Mutations in a nanobody modelled against holo-[acyl-carrier-protein] synthase

A lone helical glutamate stands out among the basic and hydrophobic side chains at this site on holo-[acyl-carrier-protein] synthase from an unclassified member of the Parcubacteria group. All structures here are predicted, and effects on binding are computed from them rather than measured.

Target sequence: MKSIGIDIVEVKRFRNVPYKKGSVFYSKIFSDAEIKYCLSKDDPYPHFAARFAAKEAVLKCLKSTIYKIKEVEILNDKKGVPFVRLHGRKSLVVSRFLISLSHTKDQAAAIAFLQ

Starting nanobody: QVQLQESGGGLVQAGGSLRLSCAASERDFRYYVVGWFRQGPGKEREFAAAIDLSSGRTYYADSVKGRFTISRDNDKNTVYLQMNSLKPDDTAVYYCAASVTSGFGFRRSLDAIDYWGQGTQVTVSS

Computed backbone of the complex, before any changes:
């Protein structure tokens, strides 16, 4: 019923594969909206890592689902608050997630809670 | 696009050994989770073994644990599956698979897999 997921990701996992337009690696993980958001930052790689960690944390909550990692979007509302969008799911399922992300220059972490 | 090329399949007697190889075409392969699924006659494709190339952590299905060993050669962009003490029940088509997800995601669902190889037949007789 209720579920929690946590994930920690090294930032160098993304820093060592610098983003290039058309990257297959990045397009398999991130939506265009997520890429645009991360690239708007002075240093995008901690933000890529944090979103990867958040997607993994969400997937850990969803144990029995068939979502690909890209289908779990981590977006920000107009106040900058992060939220989850799951492709192919009703909005009721999406509203049951609470997420939080944090990073340093070297590590990123995320927690997801399915209410 | 990542292309995966398996090799090393064949016919072997029970108790024997085989080593499968999976070579990848993409330089960034080392940040994937890579492993094997297998599909026996009339069965669903099932997880066998995987390695997270970013961390080196390995994962095995209970049915192969202790008999199969997964390893890597990052310089050759190749992952190996050493299969020892083979049993007739190990007869299957073995598919190399790769995904940008975690080791948890890799084992969770076939739909989490981003790339599949063409498969290589392993047949264990008697």
């Amino acid at each position: 019923m209720k579920s929690i997921g946590i994930d920690i990701v090294e930032v160098k996992r993304f820093r060592n594969v610098p983003y290039k337009k058309g990257s297959v690696f990045y397009s398999k993980i991130f939506s265009d909206a997520e890429i645009k958001y991360c690239l708007s930052k002075d240093d995008p790689y901690p933000h890529f890592a944090a979103r990867f960690a958040a997607k993994e944390a969400v997937l850990k909550c969803l144990k029995s689902t068939i979502y690909k990692i890209k289908e779990v979007e981590i977006l920000n509302d107009k106040k900058g608050v992060p939220f989850v969008r799951l492709h192919g799911r009703k909005s009721l399922v999406v509203s049951r997630f609470l997420i939080s992300l944090s990073h340093t220059k070297d590590q990123a972490a995320a927690i997801a809670f399915l209410q | 696009q990542v292309q995966l090329q398996e090799s090393g399949g064949g016919l072997v007697q029970a108790g024997g050994s085989l080593r499968l190889s999976c070579a990848a075409s993409e330089r960034d392969f080392r940040y994937y989770v890579v492993g094997w699924f297998r599909q026996g006659p009339g069965k669903e494709r099932e997880f066998a073994a995987a390695i997270d190339l970013s961390s080196g952590r390995t994962y095995y299905a209970d049915s192969v644990k202790g008999r199969f060993t997964i390893s890597r050669d990052n310089d050759k962009n190749t992952v190996y599956l050493q299969m020892n003490s083979l049993k007739p029940d190990d007869t299957a088509v073995y598919y190399c698979a790769a995904s940008v997800t975690s080791g948890f995601g890799f084992r969770r669902s076939l739909d989490a897999i981003d790339y599949w190889g063409q498969g290589t037949q392993v047949t264990v007789s008697s």

Numbering is sequential along each chain, not by an antibody scheme. Initially, the binder's CDR1 tyrosines lie against target Asn16, Val17 and Phe25, while CDR3 contacts a broader surface that includes the glutamate, Glu56. Each step mutates the parent sequence, meaning the best nanobody so far.

Step 1. p.Asp28Thr/p.Thr101Ser leaves predicted affinity essentially unchanged, and the parent sequence stands. In CDR1, Thr28 rests against target Val17, which aspartate only grazed. In CDR3, Ser101 keeps a hydroxyl and the hydrogen bond to target Glu56.

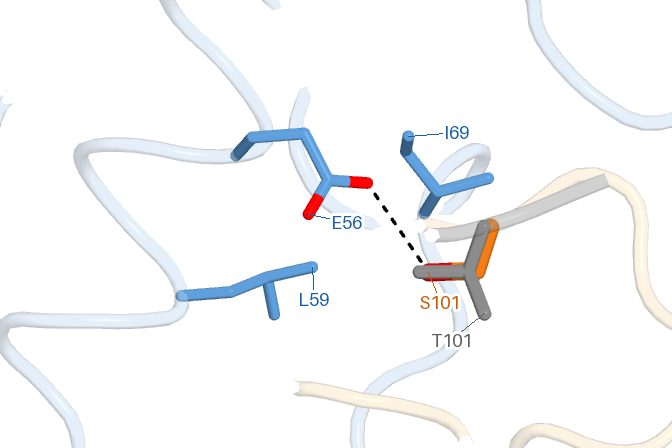
p.Thr101Ser beside target Glu56, Leu59 and Ile69, with the old side chain gray, the new one orange and target residues blue. In every panel, a dashed line is a polar contact in that particular model; a bond that most other predictions lack is treated as absent in the text.

Step 2. p.Asp28Asn/p.Phe104Leu/p.Asp111Leu is predicted to destabilize the complex greatly and is discarded. In the parent sequence, Phe104 lies against target Lys60, and binder Asp111 contacts target Ile66 and Lys68. The mutant cannot be placed reliably, so its contacts offer no explanation.

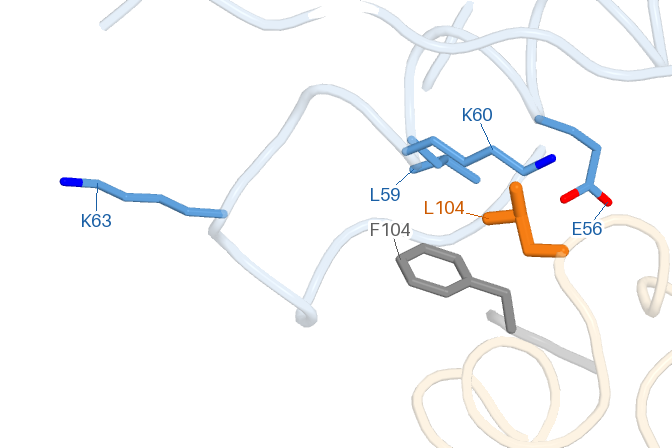
p.Phe104Leu with target Glu56, Leu59, Lys60 and Lys63.

Step 3. With p.Asp28Tyr/p.Ser54Asp/p.Gly105Thr, predicted affinity rises sharply, and all three enter the parent sequence. Binder Tyr28 settles against target Val17, and Thr105 in CDR3 gives target Glu56 a hydrogen bond that glycine lacked. In CDR2, Asp54 loses serine's marginal contact with target Arg13. The added ring and hydroxyl probably account for the gain, although neither is isolated.

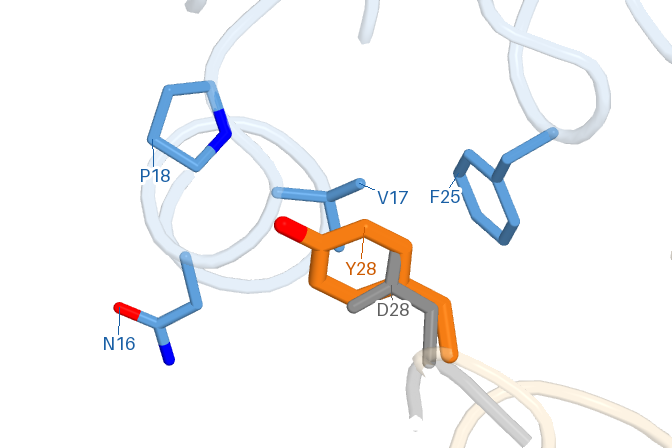
p.Asp28Tyr with target Asn16, Val17, Pro18 and Phe25.

Step 4. p.Tyr31Arg/p.Ala112Leu is expected to reduce affinity severely and is dropped. No dependable binding geometry emerges. Binder Tyr31 had covered target Val17 and Phe25, a nonpolar patch that may suit arginine poorly, though enlarging binder Ala112 near target Tyr67 could also matter.

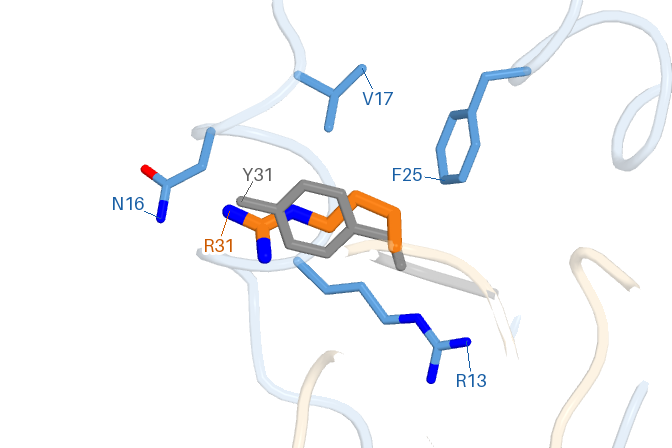
p.Tyr31Arg with target Arg13, Asn16, Val17 and Phe25.

Step 5. p.Thr101Ala/p.Phe104Trp is computed to be favorable, and both are carried forward. Binder residue 101 trades its hydrogen bond to target Glu56 for nonpolar contact with target Ile69, perhaps affordable because other CDR3 hydroxyls serve the glutamate. Binder Trp104 offers target Lys60 a broader ring than phenylalanine did.

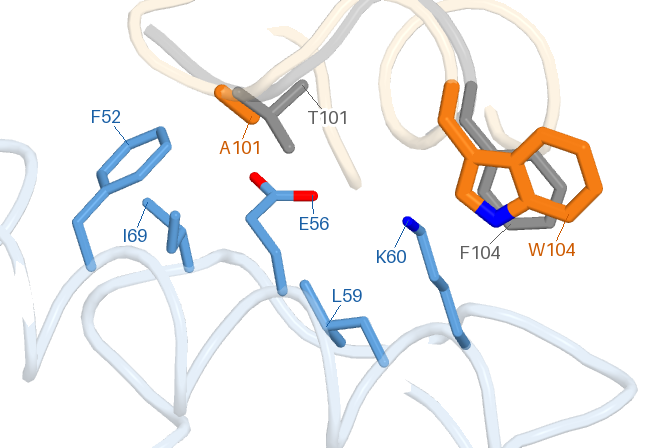
p.Thr101Ala/p.Phe104Trp with target Phe52, Glu56, Leu59, Lys60 and Ile69.

Step 6. p.Leu110Pro/p.Tyr115Glu is predicted to stabilize the complex and becomes the parent sequence. In CDR3, Glu115 forms a salt bridge with target Lys28, where tyrosine merely rested, and binder Tyr32 gains contact with that lysine. Charge pairing plausibly outweighs a lost backbone hydrogen bond between binder Asp111 and target Lys68. Binder residue 110 has no consistent contact in either form, but proline may stiffen the loop.

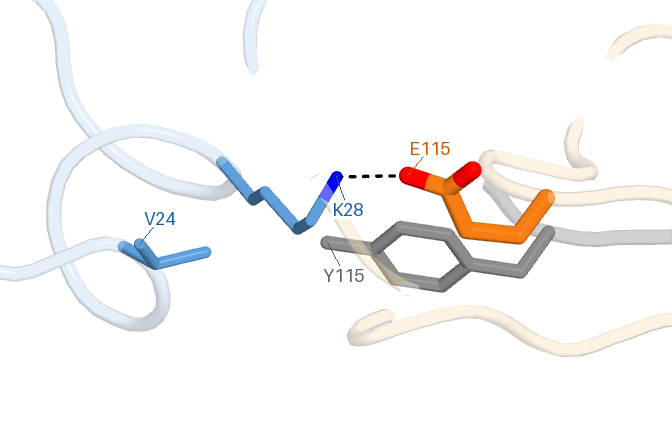
p.Tyr115Glu with target Val24 and Lys28.

Step 7. With p.Ser102Arg/p.Ala112Tyr, predicted affinity falls, and neither is kept. Binder Arg102 gains a salt bridge to target Asp7, and binder Tyr112 spreads over target Leu59, Ile66 and Tyr67. However, the arginine gives up serine's side-chain hydrogen bond to target Glu56 and approaches the positive target Arg13, costs that may exceed the gains.

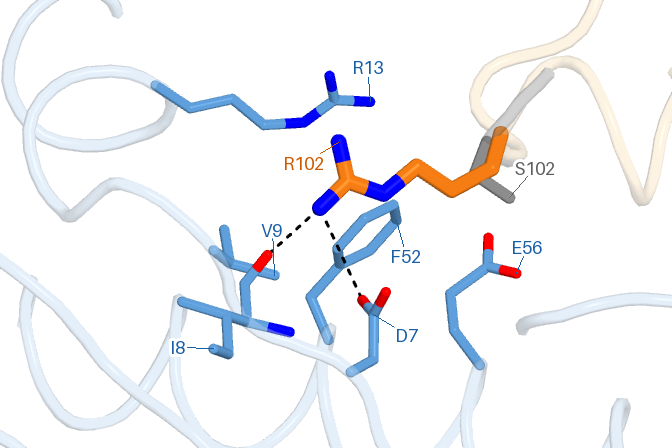
p.Ser102Arg with target Asp7, Ile8, Arg13, Phe52 and Glu56.

Step 8. p.Thr105Leu/p.Ala112Asp is expected to hurt binding badly and is set aside. Binder Leu105 reaches target Leu59 but cannot hydrogen-bond to Glu56, and binder Arg108 loses its bond to the target Lys63 backbone. Binder Asp112 remains peripheral, so the lost polar contacts are a plausible cause.

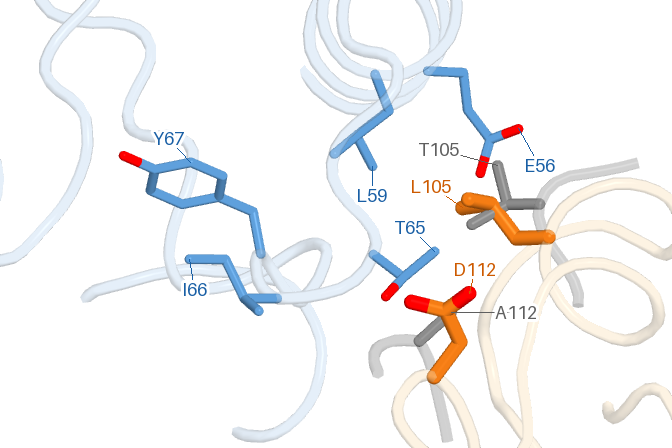
p.Thr105Leu/p.Ala112Asp with target Glu56, Leu59, Thr65, Ile66 and Tyr67.

Step 9. p.Tyr28Phe/p.Asp114Ile is computed to be highly unfavorable and is not retained. Beforehand, binder Tyr28 lies on target Val17, while binder Asp114 only skims target Lys28 and Lys68. The mutant's placement is too uncertain to explain the loss.

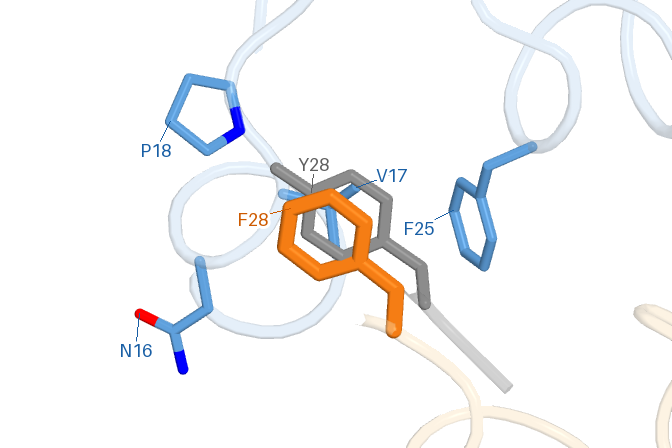
p.Tyr28Phe with target Asn16, Val17, Pro18 and Phe25.

Step 10. p.Tyr28Trp/p.Thr105Lys is predicted to destabilize the complex strongly, leaving the parent sequence unchanged. Binder Trp28 extends from target Val17 onto Pro18 and Phe25. Binder Lys105 abandons target Glu56 for Leu59 and the Tyr67 backbone. Wider contact apparently fails to compensate, even though binder Trp104 now hydrogen-bonds to the glutamate.

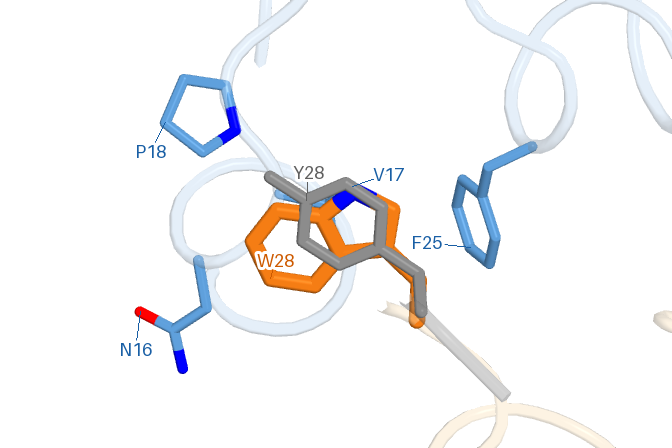
p.Tyr28Trp with target Asn16, Val17, Pro18 and Phe25.

Step 11. With p.Tyr31Phe/p.Thr105Tyr, predicted affinity falls steeply, and the pair is dropped. Binder Phe31 keeps target Val17 and Phe25 but loses Asn16. Binder Tyr105 bonds to the target Tyr67 backbone instead of Glu56, suggesting that its hydroxyl sits too far out to replace threonine's.

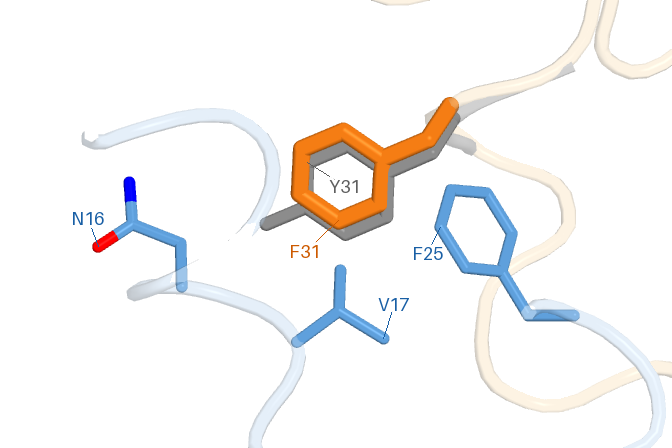
p.Tyr31Phe with target Asn16, Val17 and Phe25.

Step 12. p.Arg27His/p.Arg108Tyr is expected to reduce affinity and is rejected. His27 in CDR1 removes a like-charge approach to target Lys20. In CDR3, however, Tyr108 loses arginine's hydrogen bond to the target Lys63 backbone and its contact with Ile66, which probably matters more.

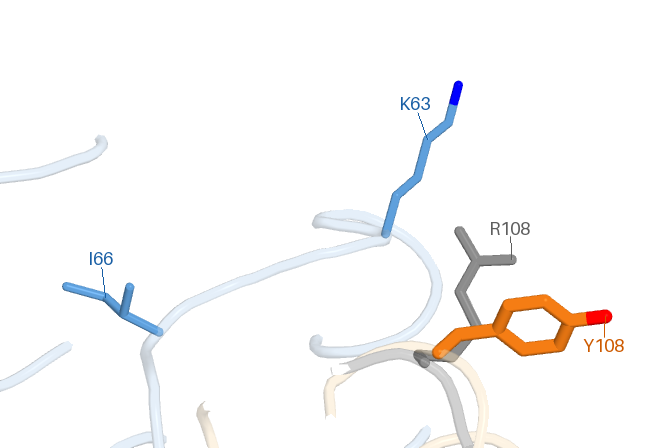
p.Arg108Tyr with target Lys63 and Ile66.

Step 13. p.Tyr32His/p.Ser102Leu is computed to be very unfavorable and goes no further. The complex has no trustworthy arrangement. Leucine cannot reproduce the side-chain hydrogen bond from binder Ser102 to target Glu56, and histidine may cover target Lys28 less well than binder Tyr32, but both explanations are conjecture.

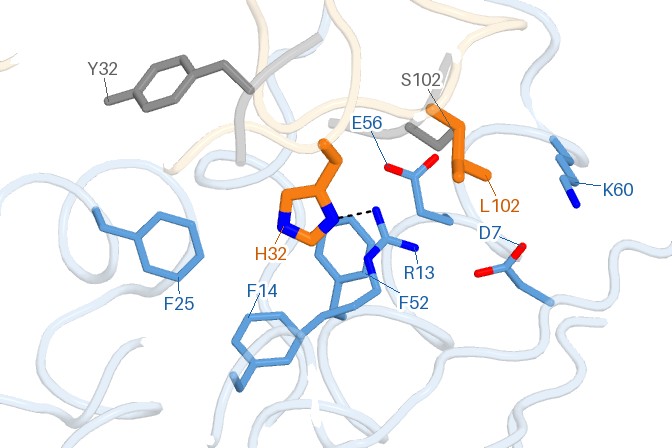
p.Tyr32His/p.Ser102Leu with target residues including Arg13, Phe25, Phe52 and Glu56.

Step 14. p.Arg27Glu/p.Thr105Tyr is expected to hurt, so the parent sequence stays. Binder Glu27 ends the repulsion with target Lys20 without forming a salt bridge. Binder Tyr105 again leaves target Glu56, contacting Leu59, Thr65 and the Tyr67 backbone, which suggests that these are poor substitutes.

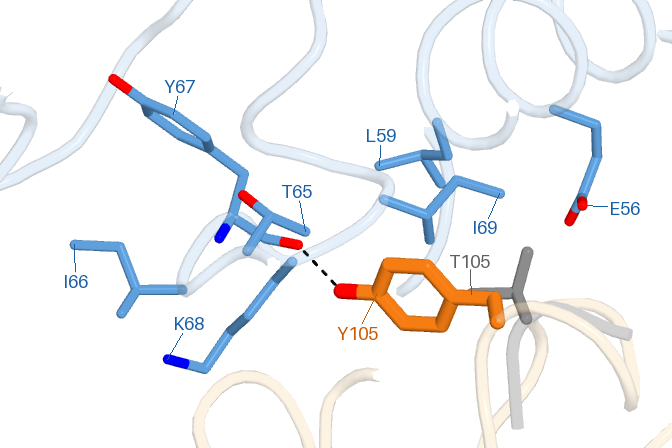
p.Thr105Tyr with target residues including Glu56, Leu59, Thr65 and Tyr67.

Step 15. p.Thr105Ser/p.Asp111Gly is predicted to destabilize the complex and is not adopted. Binder Ser105 preserves the bond to target Glu56, and binder residue 111 only brushes the target loop around Ile66 in either form. The contacts do not explain the decline, although a more flexible CDR3 might.

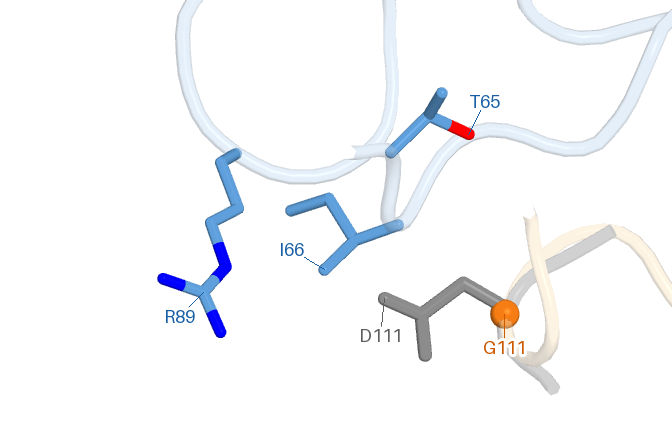
p.Asp111Gly with target Thr65, Ile66 and Arg89.

Step 16. With p.Tyr28Thr/p.Tyr31Asn, predicted affinity falls, and both tyrosines stay. Binder Thr28 loses target Val17, while binder Asn31 holds only target Phe25. Reduced coverage of this patch seems to outweigh a new salt bridge between binder Asp52 and target Arg13.

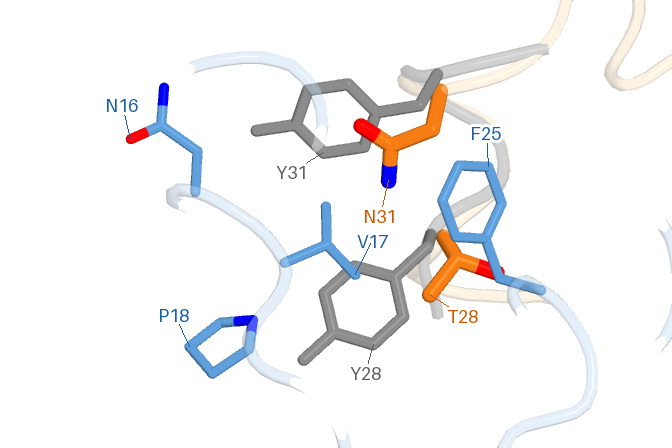
p.Tyr28Thr/p.Tyr31Asn with target Asn16, Val17, Pro18 and Phe25.

Step 17. p.Arg27Lys/p.Ala101Arg is computed to be unfavorable and is discarded. Binder Lys27 avoids target Lys20 but finds no lasting partner. Binder Arg101 forms no salt bridge with target Glu56, so its charge may be poorly accommodated near target Phe52, Leu59 and Ile69. Binder Arg108 also loses its bond to the target Lys63 backbone.

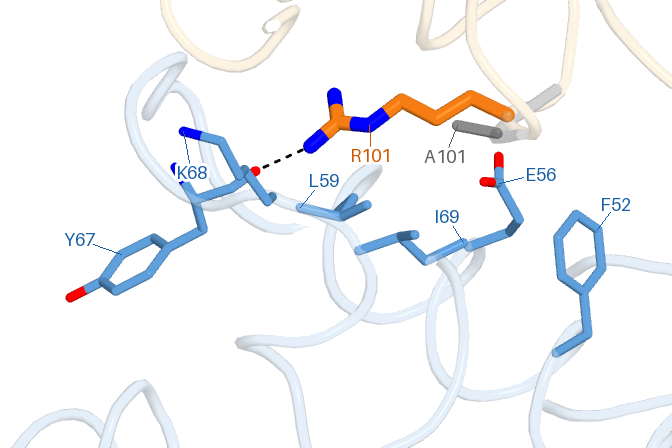
p.Ala101Arg with target Phe52, Glu56, Leu59, Tyr67 and Ile69.

Step 18. p.Tyr28Trp/p.Ser109Glu is expected to reduce affinity greatly and is not kept. Binder Trp28 adds contact with target Phe25, while binder residue 109 shifts from target Ile66 to Ser64 and Thr65. Either the bulkier ring or the departure from the isoleucine could be responsible.

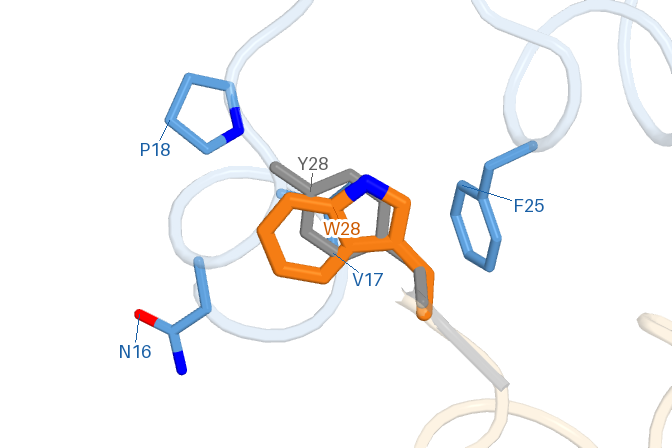
p.Tyr28Trp with target Asn16, Val17, Pro18 and Phe25.

The best design is the parent sequence from step 6, carrying p.Asp28Tyr/p.Ser54Asp/p.Thr101Ala/p.Phe104Trp/p.Gly105Thr/p.Leu110Pro/p.Tyr115Glu. Its interface is confidently modelled, and its predicted affinity is far above that of the starting nanobody.

Final sequence: QVQLQESGGGLVQAGGSLRLSCAASERYFRYYVVGWFRQGPGKEREFAAAIDLDSGRTYYADSVKGRFTISRDNDKNTVYLQMNSLKPDDTAVYYCAASVASGWTFRRSPDAIDEWGQGTQVTVSS

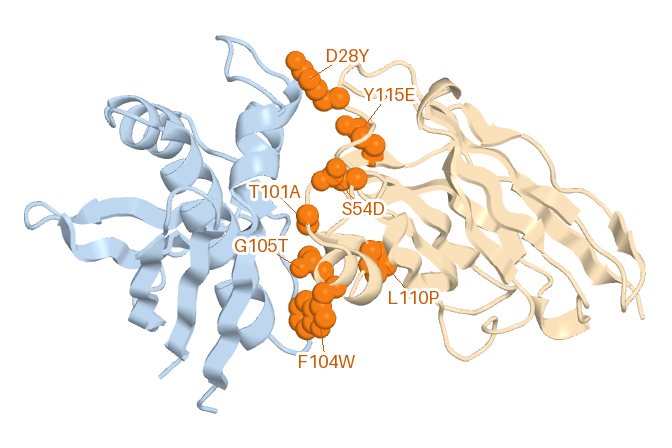
The whole final complex, with the target pale blue, the binder pale orange and side chains that differ from the start as orange spheres.

The predictions favor a binder that presents short hydroxyl side chains, Ser102 and Thr105, to target Glu56. Alongside them, they favor a small residue at binder position 101 and a broad aromatic ring at 104, over target Leu59 and Lys60. In CDR1, tyrosines at 28 and 31 cover the target patch around Val17 and Phe25, with the compact binder Val100 against target Phe25, Lys28 and Ile29. Target Lys28 takes an acidic partner at binder position 115 and a ring at 32. Binder Arg108 and Ser109 hold target Ile66, the arginine also bonding to the target Lys63 backbone.

The predictions disfavor designs with long or bulky side chains at binder positions 101, 102 or 105, even where these add contacts, and designs that replace the CDR1 tyrosines, Arg108 or Ser109. Relieving the repulsion at binder Arg27 rescues none of the combinations tried. Because every step changes several residues, these preferences are inferences from combinations rather than effects of single mutations.